The target is a response regulator transcription factor from Chloroflexota.

Target sequence, possibly a single domain: MKKQLRVLIVDDQTRARQSLRALLATYNEIAVIQEAKNGLEALQRIDEYSPDVVFMDVRMPGLDGVNATQLIKQHAPRVKVIVLTMYPDYATGALASGADAFICKGDPPEKLLRTLEKITTDAPQASSGKN

Starting nanobody, numbered sequentially along the chain: QVQLVESGGGSVQAGGSLRLSCAASGSISSLFNVGWFRQAPGKEREGVAALLVRYSATYYADSVKGRFTVSLDNAKNTVYLQMNSLKPEDTALYYCAALNRISFGLLRESGYAYWGQGTQVTVSA

Structure prediction before any mutation:
């Protein structure tokens, strides 16, 4: 099966983005991996590239990940958002902002890949449409 | 309807600074996006800076990053563009633009509905 996922990694720390990119590159169903260094750049990338999935860090300067997630789900709700952070206390806020999943960065890498597969499986186009 | 009026343009030597102002009719806090665009002679209009008003969050084109700063004065209902270290290639007609709903096209013309008439900035070598 070939799901040609377009993925956006959002984190202000270069090493965090590089680490996540390396993990995601092992997943055969991902066609494109783009990056953003902050919440506003993430919104710009969503406008430009229409990613299927966004991996969103929470604590970033400027527009933080919780506020960015809320904006994404309000404006582009078909975009799946996985919040990924060192800080488990943010889980309630992230899910309340509309995140499709929450993962602590210390979780096993297999959990991230299973979560990605779960939220993208067999409903690639929202037929509820909308515009 | 939102009306926008730019001011503060002028002529300056390379390396100089200018501060542009964008005054809005009505409350600027009711806007989601405020952006600055510019059009050099013979070129297409390009976005240079944007502000998400609600979050006080700013975004810049690479060509102006570190040199230009957007700020907001709610009391004066005005957005500013501080332009430092100006270069001859910054010579352009500068426009303020706004939208009273969210758009992710921060530096794209299609992300904005309301436009000012522009103010000229000229940077001499």
């Amino acid at each position: 099966m070939k799901k040609q996922l377009r993925v956006l990694i959002v984190d202000d720390q270069t090493r965090a983005r590089q680490s996540l990119r390396a993990l995601l590159a092992t997943y055969n169903e991902i066609a494109v991996i783009q990056e953003a260094k902050n919440g506003l750049e993430a919104l710009q990338r969503i406008d430009e590239y229409s990613p299927d999935v966004v991996f969103m860090d929470v604590r970033m300067p400027g527009l933080d990940g919780v506020n960015a997630t809320q904006l994404i789900k309000q404006h582009a709700p078909r975009v799946k958002v996985i919040v990924l952070t060192m800080y488990p206390d943010y889980a309630t806020g992230a899910l309340a902002s509309g995140a499709d999943a929450f993962i602590c960065k210390g979780d096993p890498p297999e959990k991230l890949l299973r979560t990605l597969e779960k939220i993208t499986t067999d409903a690639p186009q929202a037929s509820s449409g909308k515009n | 309807q939102v009306q926008l009026v730019e001011s503060g343009g002028g002529s300056v030597q390379a390396g100089g600074s200018l501060r542009l102002s964008c005054a809005a009719s009505g409350s600027i806090s009711s806007l989601f996006n405020v952006g600055w665009f510019r059009q050099a002679p013979g070129k297409e209009r390009e976005g240079v800076a944007a502000l998400l008003v609600r979050y006080s969050a700013t975004y810049y084109a690479d060509s102006v990053k570190g040199r230009f700063t957007v700020s907001l004065d709610n009391a004066k209902n005005t957005v500013y563009l501080q332009m430092n270290s100006l270069k001859p290639e910054d010579t352009a007609l500068y426009y303020c633009a706004a939208l009273n709903r969210i758009s992710f096209g921060l530096l794209r013309e299609s992300g904005y509905a309301y436009w000012g008439q522009g103010t000229q900035v000229t940077v001499s070598a």

All structures and outcomes here come from computed predictions of the interface, and none from measurement.

## Mutant 1

Swapping L to I at position 106 was predicted to impair binding severely. This CDR3 leucine had rested against target L40, with its backbone hydrogen-bonded to target Q44. The mutant could not be placed reliably, perhaps because isoleucine branches closer to that backbone.

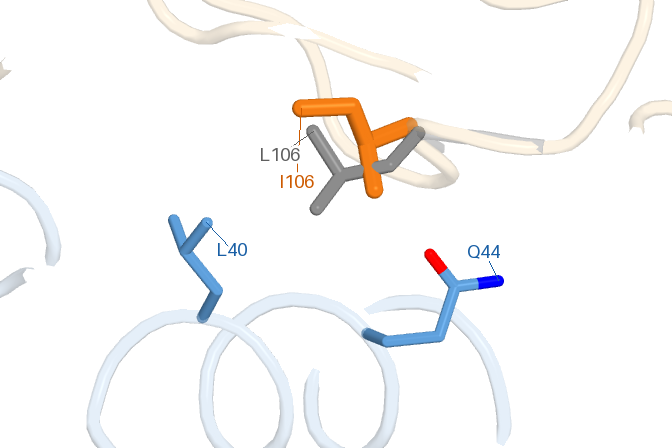
L to I at 106, overlaid on the earlier pose near L40 and Q44, with the old side chain gray, the new one orange and target residues blue. Here and below, any dashes link polar atoms that lie close in one sampled model; the description keeps to bonds found in a majority of the models.

## Mutant 2

With F to L at position 104, predicted affinity was lower. The CDR3 ring had covered a largely hydrophobic patch of target L43, I46, I72 and H75. Leucine gave no dependable pose, suggesting that a smaller hydrophobe filled this patch less well.

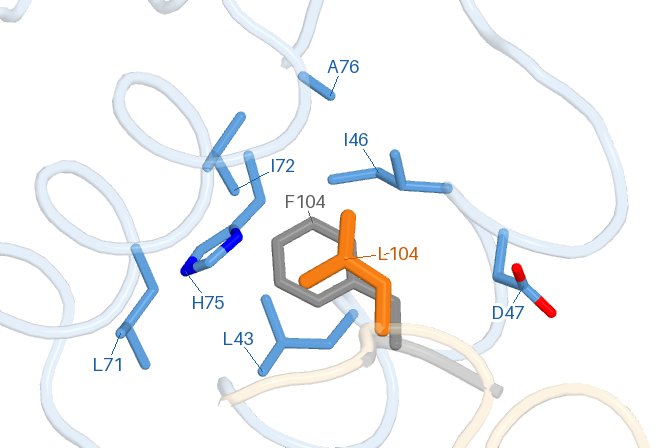
F to L at 104, with target L43, I46, I72, H75 and their neighbors.

## Mutant 3

N to S at position 33 was expected to enhance affinity and became the baseline. Neither residue at this CDR1 site touched the target consistently, but binder I102 gained contact with target Q74. The benefit may have come indirectly, through loop positioning.

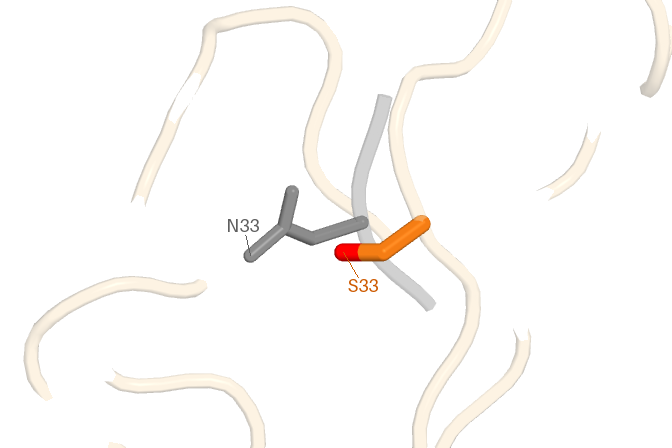
N to S at 33, with no target residue close enough to draw.

## Mutant 4

Combining L to A at position 52 with I to E at position 102 was predicted to be very damaging. L52, in CDR2, had met target L40, while I102, in CDR3, lay against target L71, Q74 and H75. No convincing complex emerged. Either the shortened side chain or the charge beside L71 could have been responsible.

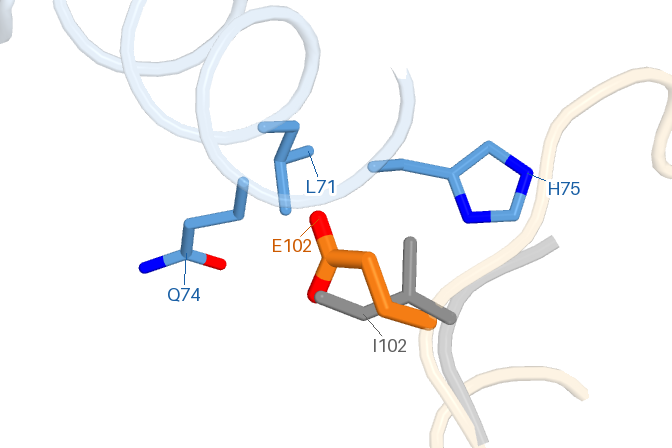
I to E at 102, overlaid on the earlier pose by target L71, Q74 and H75.

## Mutant 5

The mutant carrying Y to F at position 55 and L to G at position 106 was expected to be a far weaker binder. Y55, in CDR2, had contacted target L63, N67 and L71, and L106 had packed against and hydrogen-bonded to target Q44. The pose became uncertain, and losing a hydroxyl could not be separated from introducing a flexible glycine.

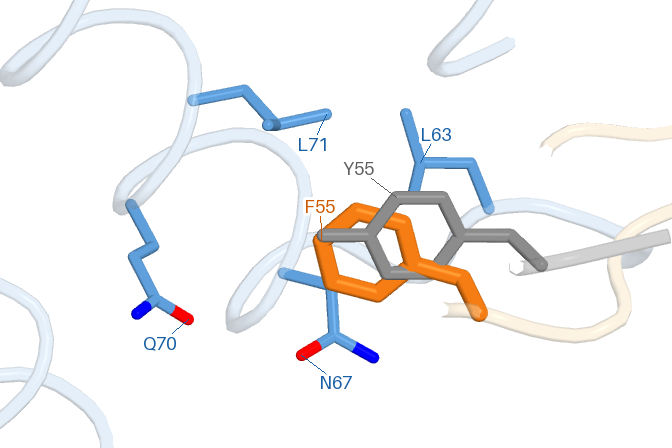
Y to F at 55, beside target L63, N67, Q70 and L71.

## Mutant 6

Predicted affinity was much lower after L to I at position 52. Leucine had leaned on target L40, whereas its isomer yielded no trustworthy pose. Since size and hydrophobicity hardly changed, shape probably mattered.

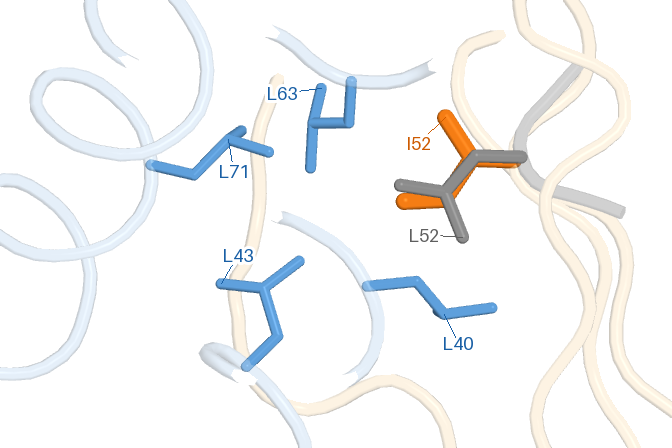
L to I at 52, among target L40, L43, L63 and L71.

## Mutant 7

A to F at position 57 was expected to reduce affinity sharply. The small CDR2 alanine had sat against target L40, G62 and L63. The mutant had no reliable placement, plausibly because this close approach left no room for a ring.

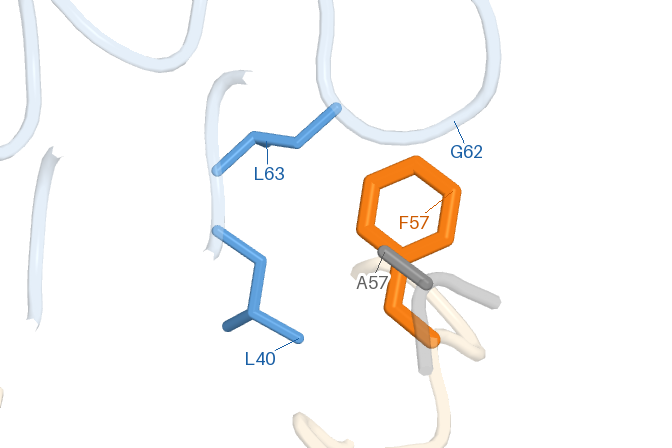
A to F at 57, facing target L40, G62 and L63.

## Mutant 8

R to Y at position 108 was predicted to be highly damaging. The CDR3 arginine had formed a salt bridge with target D47. Neutral tyrosine could not reproduce that pairing, which may explain why no credible pose remained.

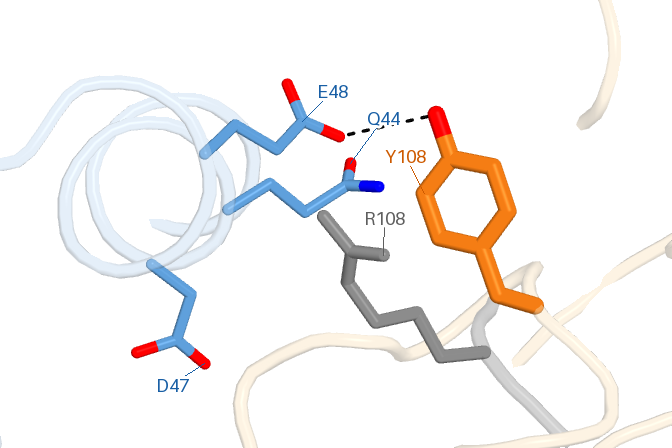
R to Y at 108, near target Q44, D47 and E48.

## Mutant 9

Together, G to F at position 105 and R to V at position 108 were predicted to impair binding greatly. G105, in CDR3, had only grazed target Q44 and D47, while R108 supplied the salt bridge. The complex was left in doubt. Lost charge alone might account for that, so the cost of bulk at 105 stayed unknown.

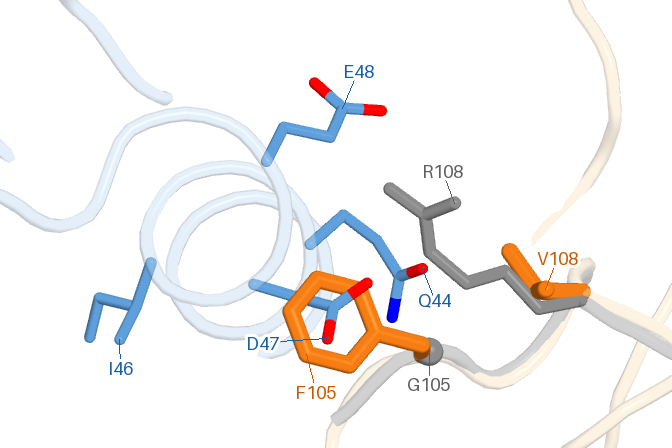
G to F at 105 and R to V at 108, overlaid on the earlier pose by target Q44, I46, D47 and E48.

## Mutant 10

T to A at position 58 was predicted to be advantageous, and it joined S33 in the baseline. This CDR2 position merely brushed target L40 both before and after. Binder F32, in CDR1, gained packing against target L71, hinting at a subtle repositioning of the loops.

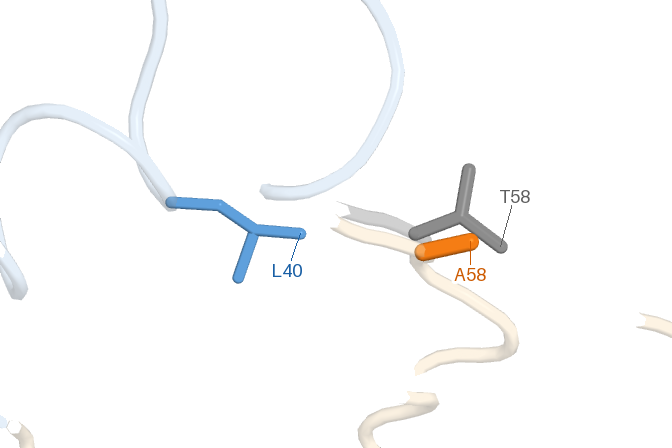
T to A at 58, near target L40.

## Mutant 11

F to W at position 104 was expected to give a much weaker binder. Phenylalanine had by then been touching target L43, I46, D47, L71, I72 and H75, but tryptophan produced no dependable pose. Taken with the leucine result, this suggested a site suited to phenylalanine's size and shape.

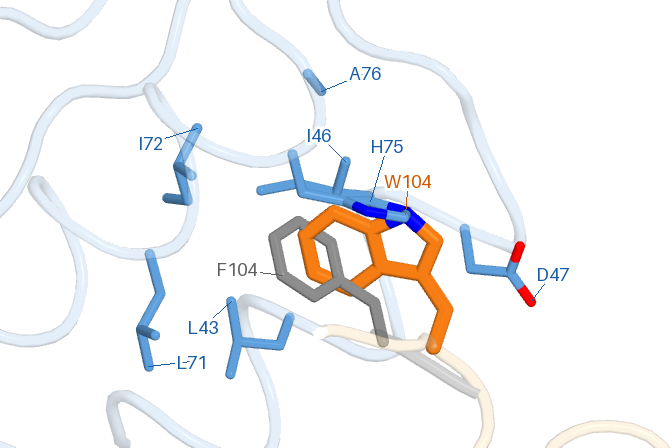
F to W at 104, with target L43, I46, L71, I72, H75 and their neighbors.

## Mutant 12

R to D at position 108 left predicted affinity far lower. The salt-bridge partner of target D47 became a like charge, and no plausible complex was found. Repulsion may have contributed, although neutral tyrosine had also fared poorly, pointing to a need for the positive charge itself.

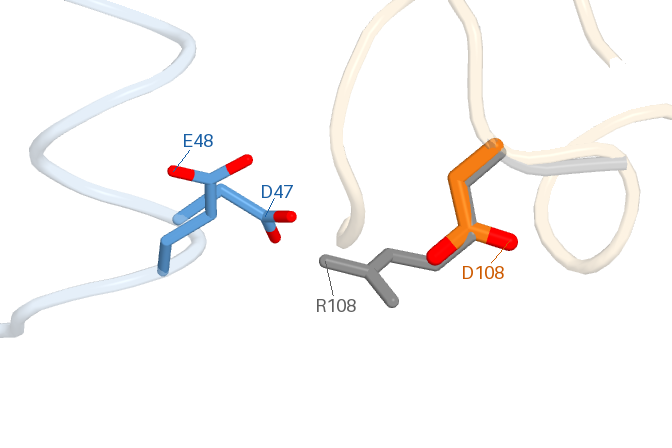
R to D at 108, overlaid on the earlier pose beside target D47 and E48.

## Mutant 13

Pairing L to I at position 99 with A to D at position 113 was predicted to improve binding, and both swaps entered the baseline. Neither CDR3 position made lasting target contact before or after, but binder L106 now packed against both target L40 and Q44. The loop may have settled more favorably, though neither swap could be credited individually.

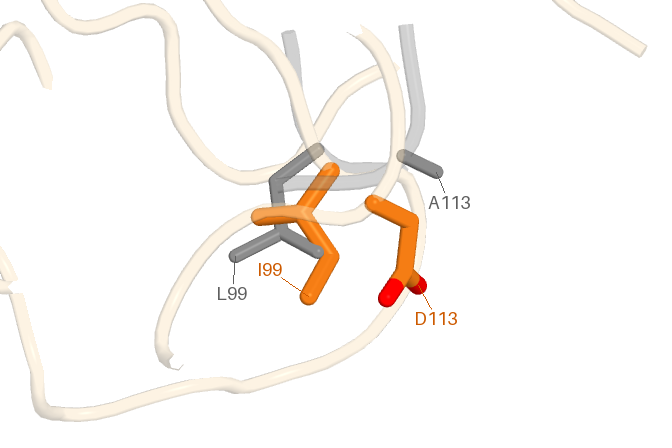
L to I at 99 and A to D at 113, with no target residue close enough to draw.

## Mutant 14

F to R at position 104, alongside L to A at position 106, was expected to reduce affinity drastically. F104 had covered the patch around target L43, I46 and I72, and L106 had engaged target L40 and Q44. No reliable pose survived. A charge on hydrophobic surface and a truncated leucine were both plausible causes.

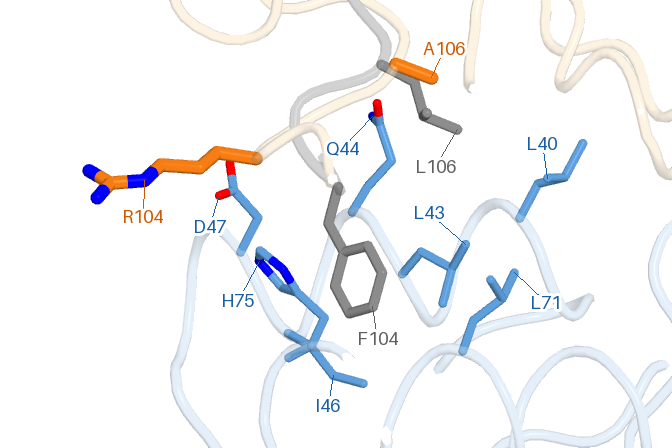
F to R at 104 and L to A at 106, overlaid on the earlier pose near target L40, L43, Q44, I46 and H75.

## Mutant 15

Predicted affinity was far lower with Y to L at position 59 and I to Q at position 102. Y59, in CDR2, had lain across target L40, E41 and Q44, and I102 against target L71, Q74 and H75. The mutant's placement was unresolved, leaving open whether the lost ring or the added polarity mattered more.

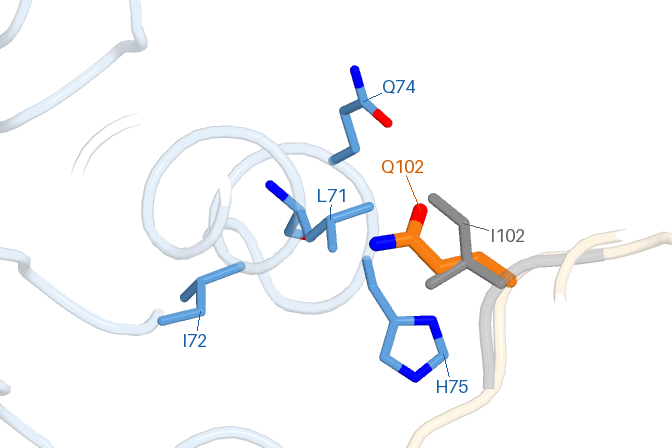
I to Q at 102, overlaid on the earlier pose by target L71, I72, Q74 and H75.

## Mutant 16

I to Q at position 102 with F to I at position 104 was predicted to be strongly damaging. Q102 kept target L71 and made a backbone hydrogen bond to H75, but no longer packed on Q74 or H75. I104 made one to target Q44, but lost I46, L71 and I72. Elsewhere, binder Y55 lost target L71, while binder R108 gained packing on D47. The new hydrogen bonds apparently could not offset the reduced hydrophobic packing.

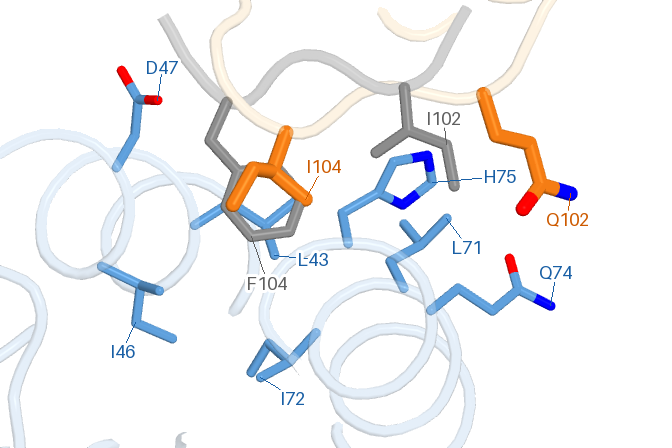
I to Q at 102 and F to I at 104, with target L43, I46, L71, I72, Q74 and H75.

## Mutant 17

Y to S at position 59 was predicted to be tolerated, with no real gain, so the baseline stood. Serine kept target L40, gave up E41 and exchanged packing on Q44 for a hydrogen bond. Binder L106 lost its L40 contact and its backbone bond to Q44. The new bond may have compensated for those losses.

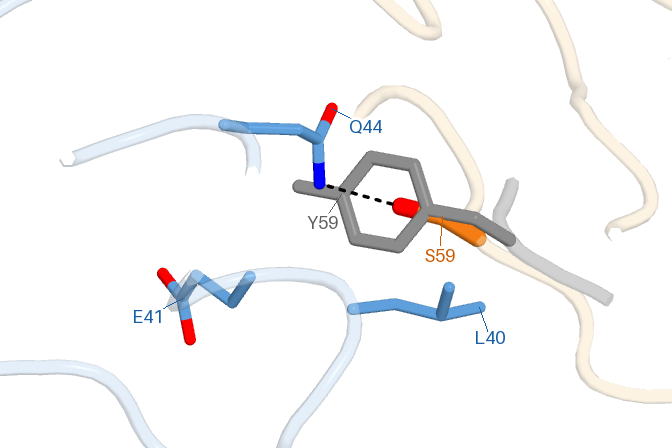
Y to S at 59, beside target L40, E41 and Q44.

## The resulting design

Mutant 13 was the best design, carrying S33, A58, I99 and D113. It was expected to be a far stronger binder than the starting nanobody, although its modelled interface was only moderately confident.

Final sequence: QVQLVESGGGSVQAGGSLRLSCAASGSISSLFSVGWFRQAPGKEREGVAALLVRYSAAYYADSVKGRFTVSLDNAKNTVYLQMNSLKPEDTALYYCAAINRISFGLLRESGYDYWGQGTQVTVSA

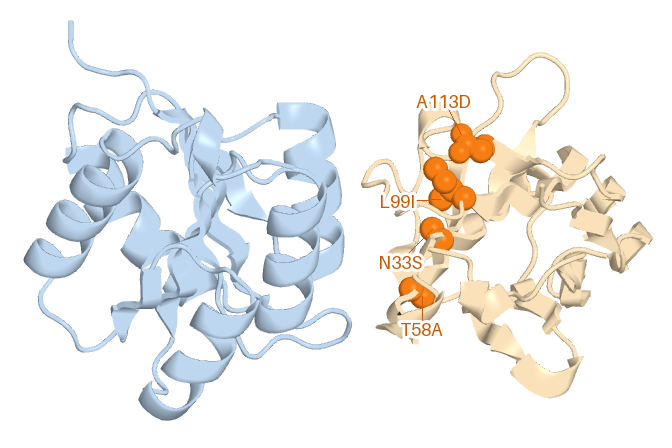
The final complex, with the target pale blue, the binder pale orange and side chains differing from the start shown as orange spheres.

## What the target wants

The predictions favored closely fitted hydrophobic side chains on the target's helical surface, plus one charge pair. On the binder, that meant phenylalanine at 104 over target L43, I46, L71, I72 and H75, leucine at 52 and 106 against target L40, a small residue at 57, and arginine at 108 opposite target D47. The backbone at 106 also hydrogen-bonded to target Q44.

Binder F32, Y55 and I102 gathered around target L71. They appeared worth keeping, although 32 was never varied and 55 and 102 changed only in pairs. Position 59 accepted either tyrosine or serine.

The predictions argued against isoleucine at 52 or 106, bulk at 57, a resized side chain at 104, loss of positive charge at 108 and, less certainly, polarity at 102. Every predicted gain came from loop positions with little or no target contact, so the favored approach was to preserve the contact residues and vary those around them.